The target was a putative pterin-4-alpha-carbinolamine dehydratase from Anaerolinea thermolimosa.

Target sequence: MPDLHLMKCVPCHGQVLPLTRDEITSLLPQVGTWNLVEERGELRLQRRVKTSGFRGAIKLANQIAEIAEQEDHHPSMLVEYGWLTITWWTHAIGGLHKNDFIMAAKTDQLIEDLR

Starting nanobody, numbered sequentially along the chain: QVQLQESGGGLVQAGGSLRLSCAASGGDFYLGEMAWFRQAPGKAREFAAGITRNGDSIDYEDSVKGRFTISRDNAKNTMYLQMNSLKPEDTAVYYCAASPIIYEGRLRIGDLYDYWGKGTQVTVSS

Backbone model:
């Protein structure tokens, strides 16, 4: 199976349906560090990452912003002292698209490379 | 596919203790929610205790609160139910349930769980 972190995001319109439960389950093994959470009837991929203080959280958020701009697909991020929470979802379809899994995998690779 | 296997059931005297285990296998991803449900003879299956992956949310049915303790060991992919001060009313088949999805505040809702074990019998005698 192709590695998600090597893939490119594709444009996604509001007419595209969110991934089914079965499709999500097949992709989860590649992003096993992420929680699958339900908010207001919509699924999200969420990871909370420990960082070096508040500045560390801001620095990581900026690095994730760079890959988000490169792929034209953007997360929500919550910056706290010592933590960054990253949430991937596709607003236009109100749920998860393969792009969200691609971006979660790229986020994991970014974090791994910073070690 | 995720498979759940319960163990630790058996016969115990009232006032005694048992520790149930539920081992999860067959997946390379975390289960977001896990719970114990129980079904007494002639009764509907009911929620007993539930827990999220990192322990941020734990819930207990009122009749077991203070006597049962749910926990999980993510490194072993195993959930536990420590049952103390057991009563004859605790006699039931205990089922492990799991979902990959965290449904905020809805641990008690059986229909939200995708995976179910076959159950383990707990019998509490007077």
């Amino acid at each position: 199976m192709p590695d998600l972190h090597l893939m490119k995001c594709v444009p996604c319109h509001g007419q595209v349906l969110p991934l089914t439960r079965d499709e999500i389950t097949s992709l989860l093994p590649q992003v096993g560090t992420w929680n699958l959470v339900e908010e207001r009837g919509e699924l999200r991929l969420q990871r909370r990452v420990k960082t070096s203080g508040f500045r560390g959280a801001i620095k990581l958020a900026n690095q994730i912003a760079e890959i988000a701009e490169q792929e034209d697909h953007h997360p929500s991020m919550l910056v706290e002292y010592g933590w960054l929470t990253i949430t991937w979802w596709t607003h236009a379809i109100g749920g998860l698209h393969k792009n969200d899994f691609i971006m979660a995998a790229k986020t994991d690779q970014l974090i791994e490379d910073l070690r | 596919q995720v498979q759940l296997q319960e163990s630790g059931g058996g016969l115990v005297q009232a006032g005694g203790s048992l520790r149930l285990s539920c081992a999860a296998s067959g997946g390379d991803f975390y289960l977001g929610e896990m719970a114990w449900f129980r079904q007494a003879p002639g009764k509907a299956r009911e929620f007993a205790a539930g827990i999220t992956r990192n322990g941020d949310s734990i819930d207990y049915e009122d009749s077991v609160k203070g006597r049962f303790t749910i926990s999980r060991d993510n490194a072993k992919n195993t959930m536990y139910l420590q049952m103390n001060s057991l009563k004859p009313e605790d006699t039931a088949v205990y089922y492990c349930a799991a979902s990959p999805i965290i449904y905020e505040g809805r641990l008690r809702i059986g229909d939200l769980y995708d995976y179910w074990g076959k159950g383990t019998q707990v019998t509490v005698s007077s």

Every structure, and the effect of every sequence change, was computed rather than measured.

The first mutant changed the binder's Pro100 to Ile and Tyr103 to Arg, both in CDR3, and was favored by the calculation. Proline had only grazed the target's Leu36, whereas isoleucine rested against Leu36 and Arg21. Arg103 kept the tyrosine's contact with the target's Glu38 and took over a salt bridge to it from the binder's Arg106. Either replacement could have helped, and both entered the incumbent, the best design so far.

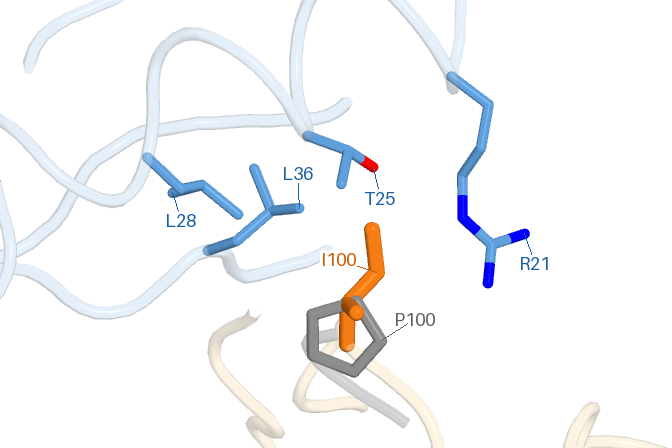
Pro100 to Ile near the target's Arg21 and Leu36, with the old side chain gray, the new one orange and target residues blue. Throughout, dashed lines are the polar contacts of just the one model drawn; a bond that most other predictions lack is treated as absent in the text.

Ile101 to Leu with Ile102 to Pro ranked far worse, and no reliable pose emerged. Ile101 had lain against the target's Leu36, Glu38 and Leu43, while the backbone of Ile102 had hydrogen-bonded to those of Leu36 and Glu38. Proline lacks an amide hydrogen and plausibly broke that pairing, though the leucine was not tested separately.

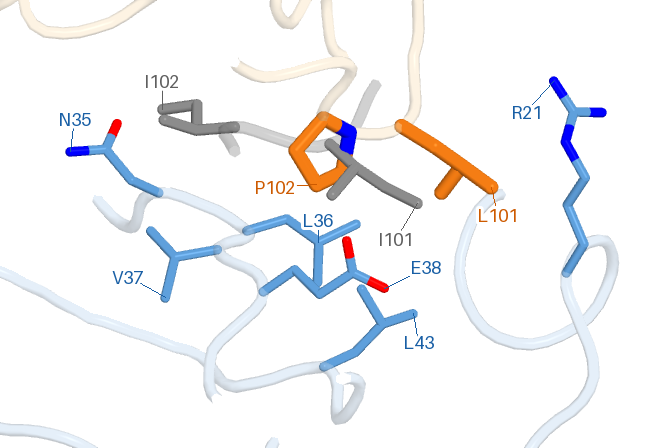
Ile101 to Leu and Ile102 to Pro, with the target's Asn35 through Glu38 and Leu43.

Ile100 to Met with Ile101 to Pro was strongly disfavored, and also left the binder's placement uncertain. Both isoleucines had leaned on the target's Leu36. A flexible methionine and a backbone-constraining proline may have fitted that strand poorly.

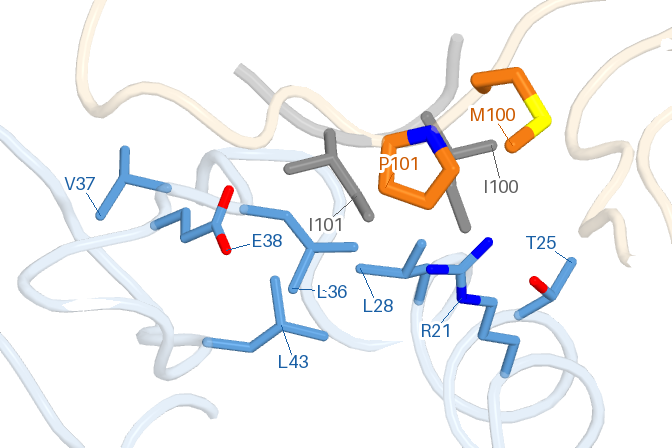
Ile100 to Met and Ile101 to Pro, with the target's Arg21, Leu36 and Leu43.

Phe29 to Val in CDR1 with Asn54 to Gln in CDR2 was predicted to stabilize the complex. Neither residue at binder position 29 touched the target consistently. Asn54 had just brushed the target's Asn35, but glutamine, one carbon longer, hydrogen-bonded to it and to the backbone of Thr33. That reach was a likely explanation, though it was not isolated. The pair was carried forward, despite the binder's Ile102 losing contact with the target's Val37.

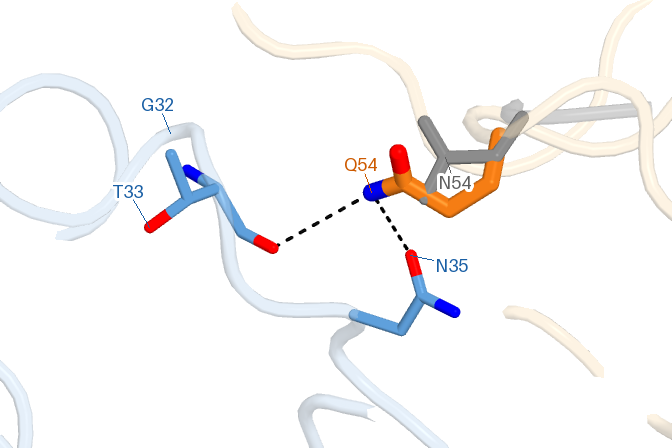
Asn54 to Gln beside the target's Gly32, Thr33 and Asn35.

Arg53 to Gly with Asp114 to Ala ranked far worse and yielded no dependable pose. In CDR2, Arg53 had lain against the target's Gly32 and hydrogen-bonded to its backbone. In CDR3, Asp114 had formed a salt bridge with the target's Arg21. Two polar anchors went at once, so their shares could not be separated.

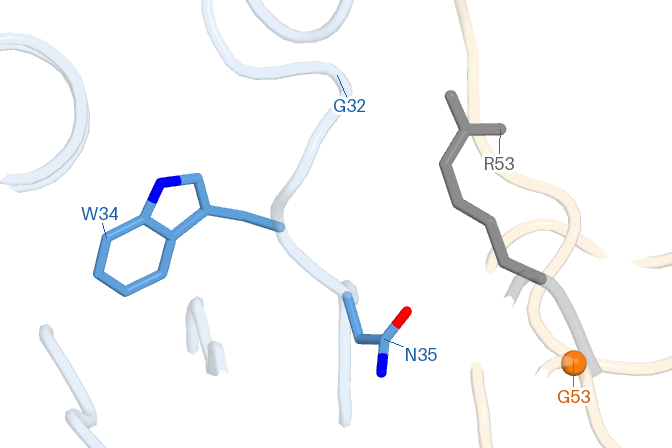
Arg53 to Gly near the target's Gly32, Trp34 and Asn35.

Ile100 to Pro with Glu104 to Pro left the ranking about level, and the incumbent stayed. Position 100 gave up close contact with the target's Arg21, Leu28 and Leu36, and the binder's Gln54 lost its bond to Asn35. However, Pro104 met the target's Val37, where glutamate had made no lasting contact, so gains may have offset losses.

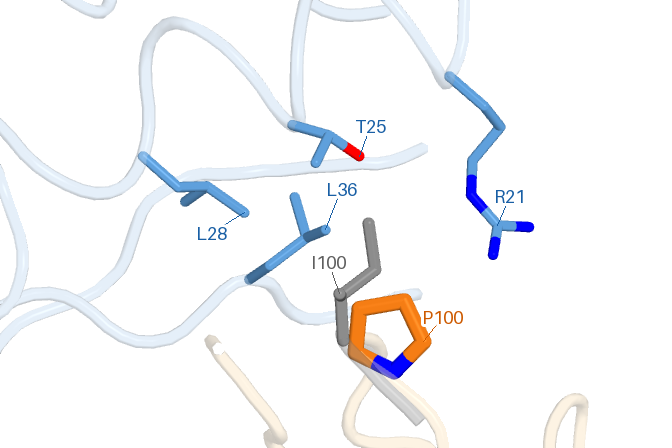
Ile100 to Pro, with the target's Arg21, Thr25, Leu28 and Leu36.

Asp28 to Asn alone made no appreciable difference and was not kept. Both side chains sat against the target's Pro29, suggesting that this CDR1 contact did not need a charge.

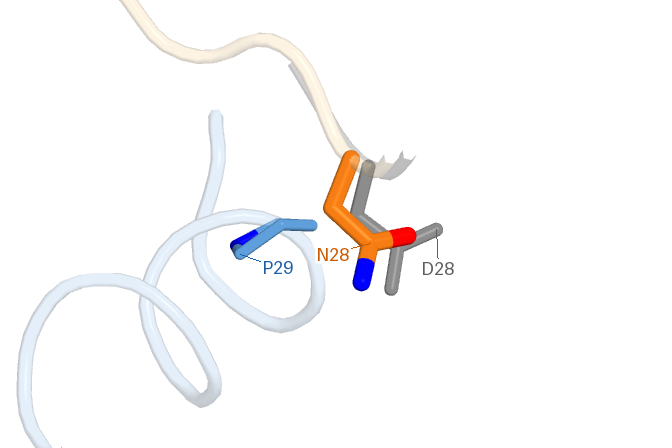
Asp28 to Asn next to the target's Pro29.

Ile100 to Val with Asp114 to Gln was disfavored. The shorter valine only skimmed the target's Leu28 and Leu36, and neutral glutamine lost the salt bridge to Arg21. The binder's Gln54 also let go of the target's Asn35. Looser packing and the missing charge could both have contributed.

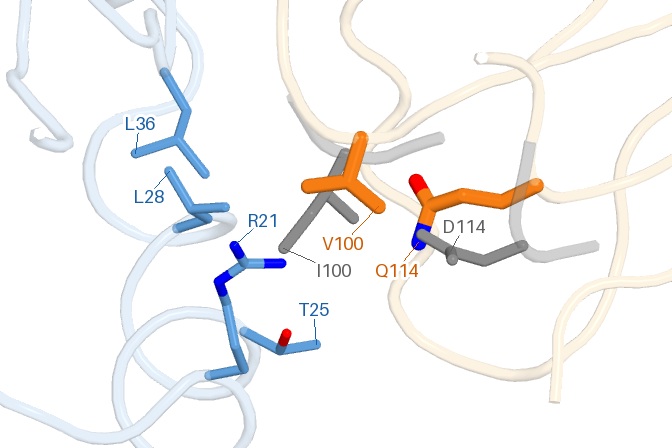
Ile100 to Val, with the target's Arg21, Leu28 and Leu36.

Asp28 to Asn with Arg103 to Gln was predicted to destabilize the complex. Since Asn28 alone had been neutral, the glutamine was the likelier cause. It hardly reached the target's Glu38 and could not form the salt bridge. Nearby, the binder's Ile102 lost its backbone bond to Glu38, and Ile100 slipped off the target's Arg21 and Leu36.

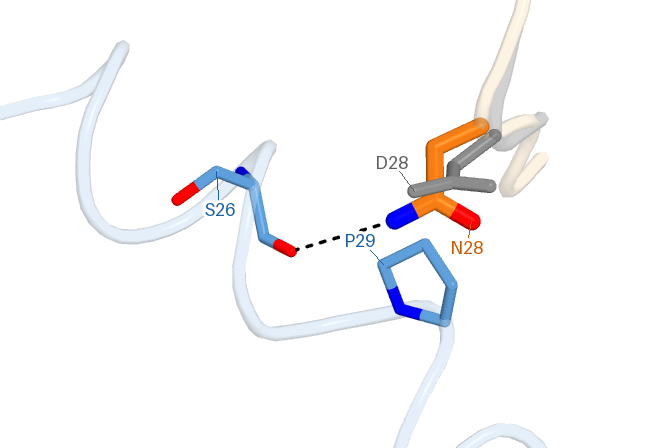
Asp28 to Asn, with the target's Ser26 and Pro29.

Asp28 to Phe with Tyr30 to Trp ranked worse. Phenylalanine added contact with the target's Leu28. But the binder's Tyr30 had hydrogen-bonded to the target backbone at Trp34 and Leu36, and tryptophan bonded to Gly32 instead. The binder's Arg53 and Gln54 each lost a hydrogen bond too, so the larger rings may have disturbed a shared polar network.

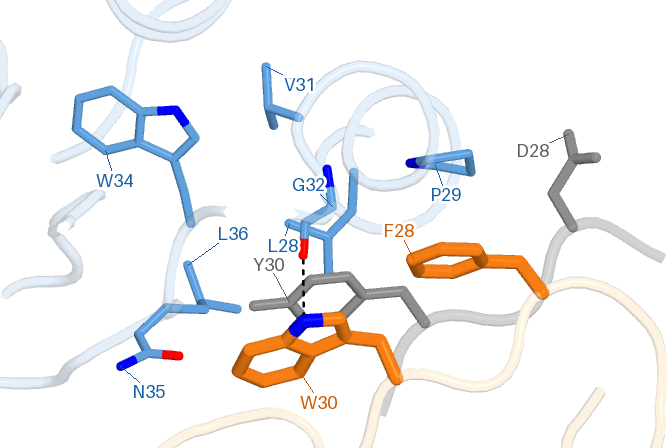
Asp28 to Phe and Tyr30 to Trp, with the target's Leu28, Pro29, Gly32, Trp34 and Leu36.

The calculation strongly disfavored Ile100 to Tyr with Ile102 to Gln. Tyrosine gained hydrogen bonds to the target's Thr25 and Arg21 backbone, but lost contact with Leu28. Gln102 kept the backbone bond to the target's Leu36 but not to Glu38, and the binder's Ile101 came away from Leu43. The new bonds apparently could not make up for a poorer fit along the strand.

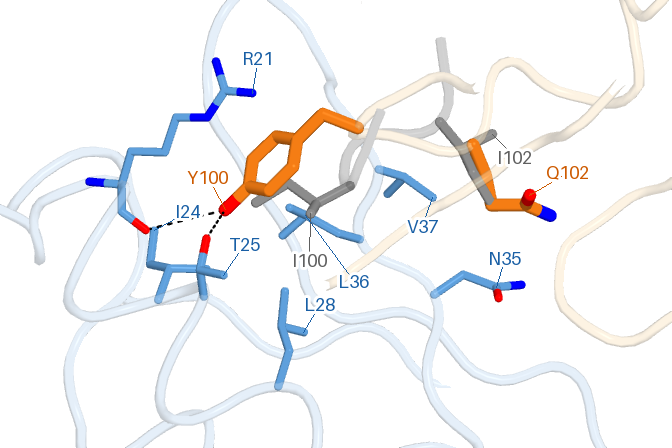
Ile100 to Tyr and Ile102 to Gln, with the target's Arg21, Thr25, Leu28, Asn35 and Leu36.

Asp28 to Met with Arg53 to Pro ranked far worse. Methionine preserved the contact with the target's Pro29, but proline lost the arginine's hold on Gly32 and only grazed Asn35. Both mutants lacking Arg53 had fallen sharply, which pointed to that residue, although each carried a second replacement.

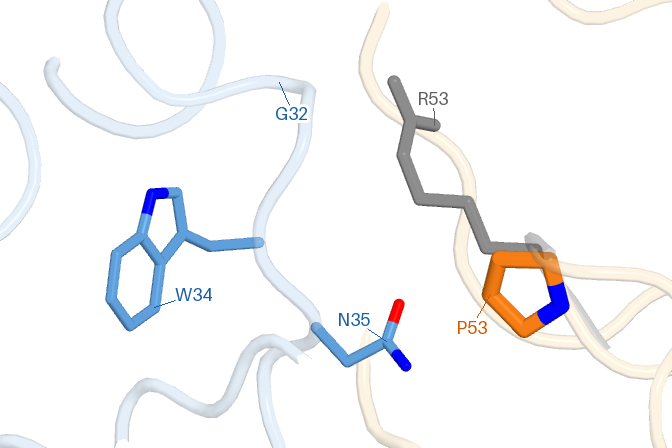
Arg53 to Pro near the target's Gly32, Trp34 and Asn35.

Asp28 to Asn with Ile102 to Val was essentially neutral and was set aside. Valine retained the contact with the target's Asn35 and the backbone bond to Leu36, while the binder's Ile101 picked up Val37. The backbone bond to Glu38 disappeared, so that bond seemed dispensable here.

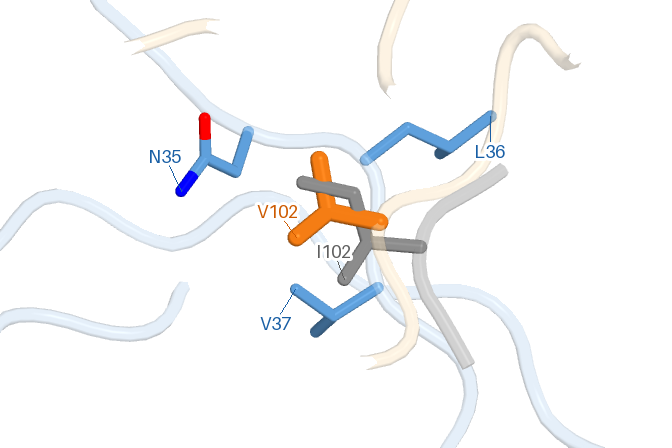
Ile102 to Val along the target's Asn35, Leu36 and Val37.

Ser99 to Glu, a single CDR3 replacement, was favored and joined the incumbent. Serine had made no consistent contact with the target. Glutamate, longer and negatively charged, formed a salt bridge to the target's Arg21, which probably gained from having a second acidic partner alongside the binder's Asp114.

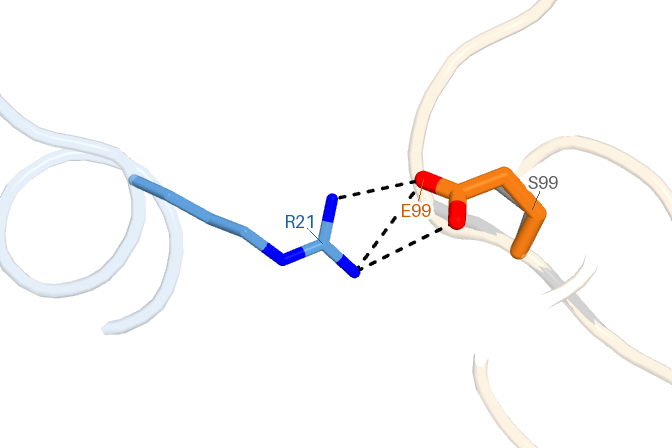
Ser99 to Glu beside the target's Arg21.

Asp28 to Asn with Arg108 to Gly ranked worse. Asn28 still touched the target's Pro29, and neither residue at binder position 108 engaged the target steadily, so the contacts offered no explanation. Glycine may have loosened CDR3.

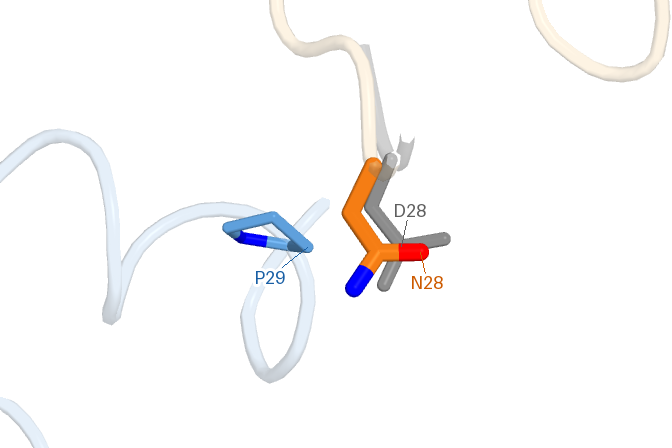
Asp28 to Asn beside the target's Pro29.

The best design overall carried Phe29 to Val, Asn54 to Gln, Ser99 to Glu, Pro100 to Ile and Tyr103 to Arg. It ranked far better than the start, with a confidently predicted interface.

Final sequence: QVQLQESGGGLVQAGGSLRLSCAASGGDVYLGEMAWFRQAPGKAREFAAGITRQGDSIDYEDSVKGRFTISRDNAKNTMYLQMNSLKPEDTAVYYCAAEIIIREGRLRIGDLYDYWGKGTQVTVSS

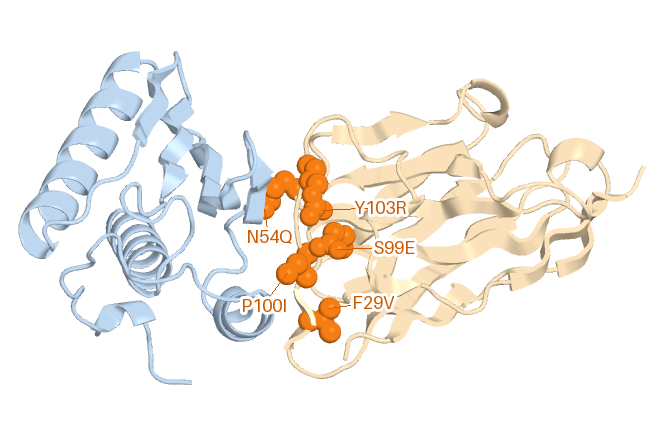
The final complex, with the target pale blue, the binder pale orange and side chains that differ from the start as orange spheres.

The predictions favored a binder that laid CDR3 along the target's Asn35 to Glu38 strand. Branched aliphatic side chains suited binder positions 100 to 102: isoleucine at 100 and 101 covered the target's Leu28, Leu36 and Leu43, and isoleucine or valine at 102 paired with the strand's backbone. Complementary charges flanked this patch, with the binder's Glu99 and Asp114 facing the target's Arg21, and Arg103 facing Glu38. The binder's Tyr30, Arg53 and Gln54 supplied hydrogen bonds along the target's Gly32 to Leu36 stretch.

The calculations argued against neutralizing binder positions 103 or 114, replacing Arg53, or placing proline at 101 or 102, tyrosine at 100, tryptophan at 30 or glycine at 108, though each of these was tested only with a second replacement.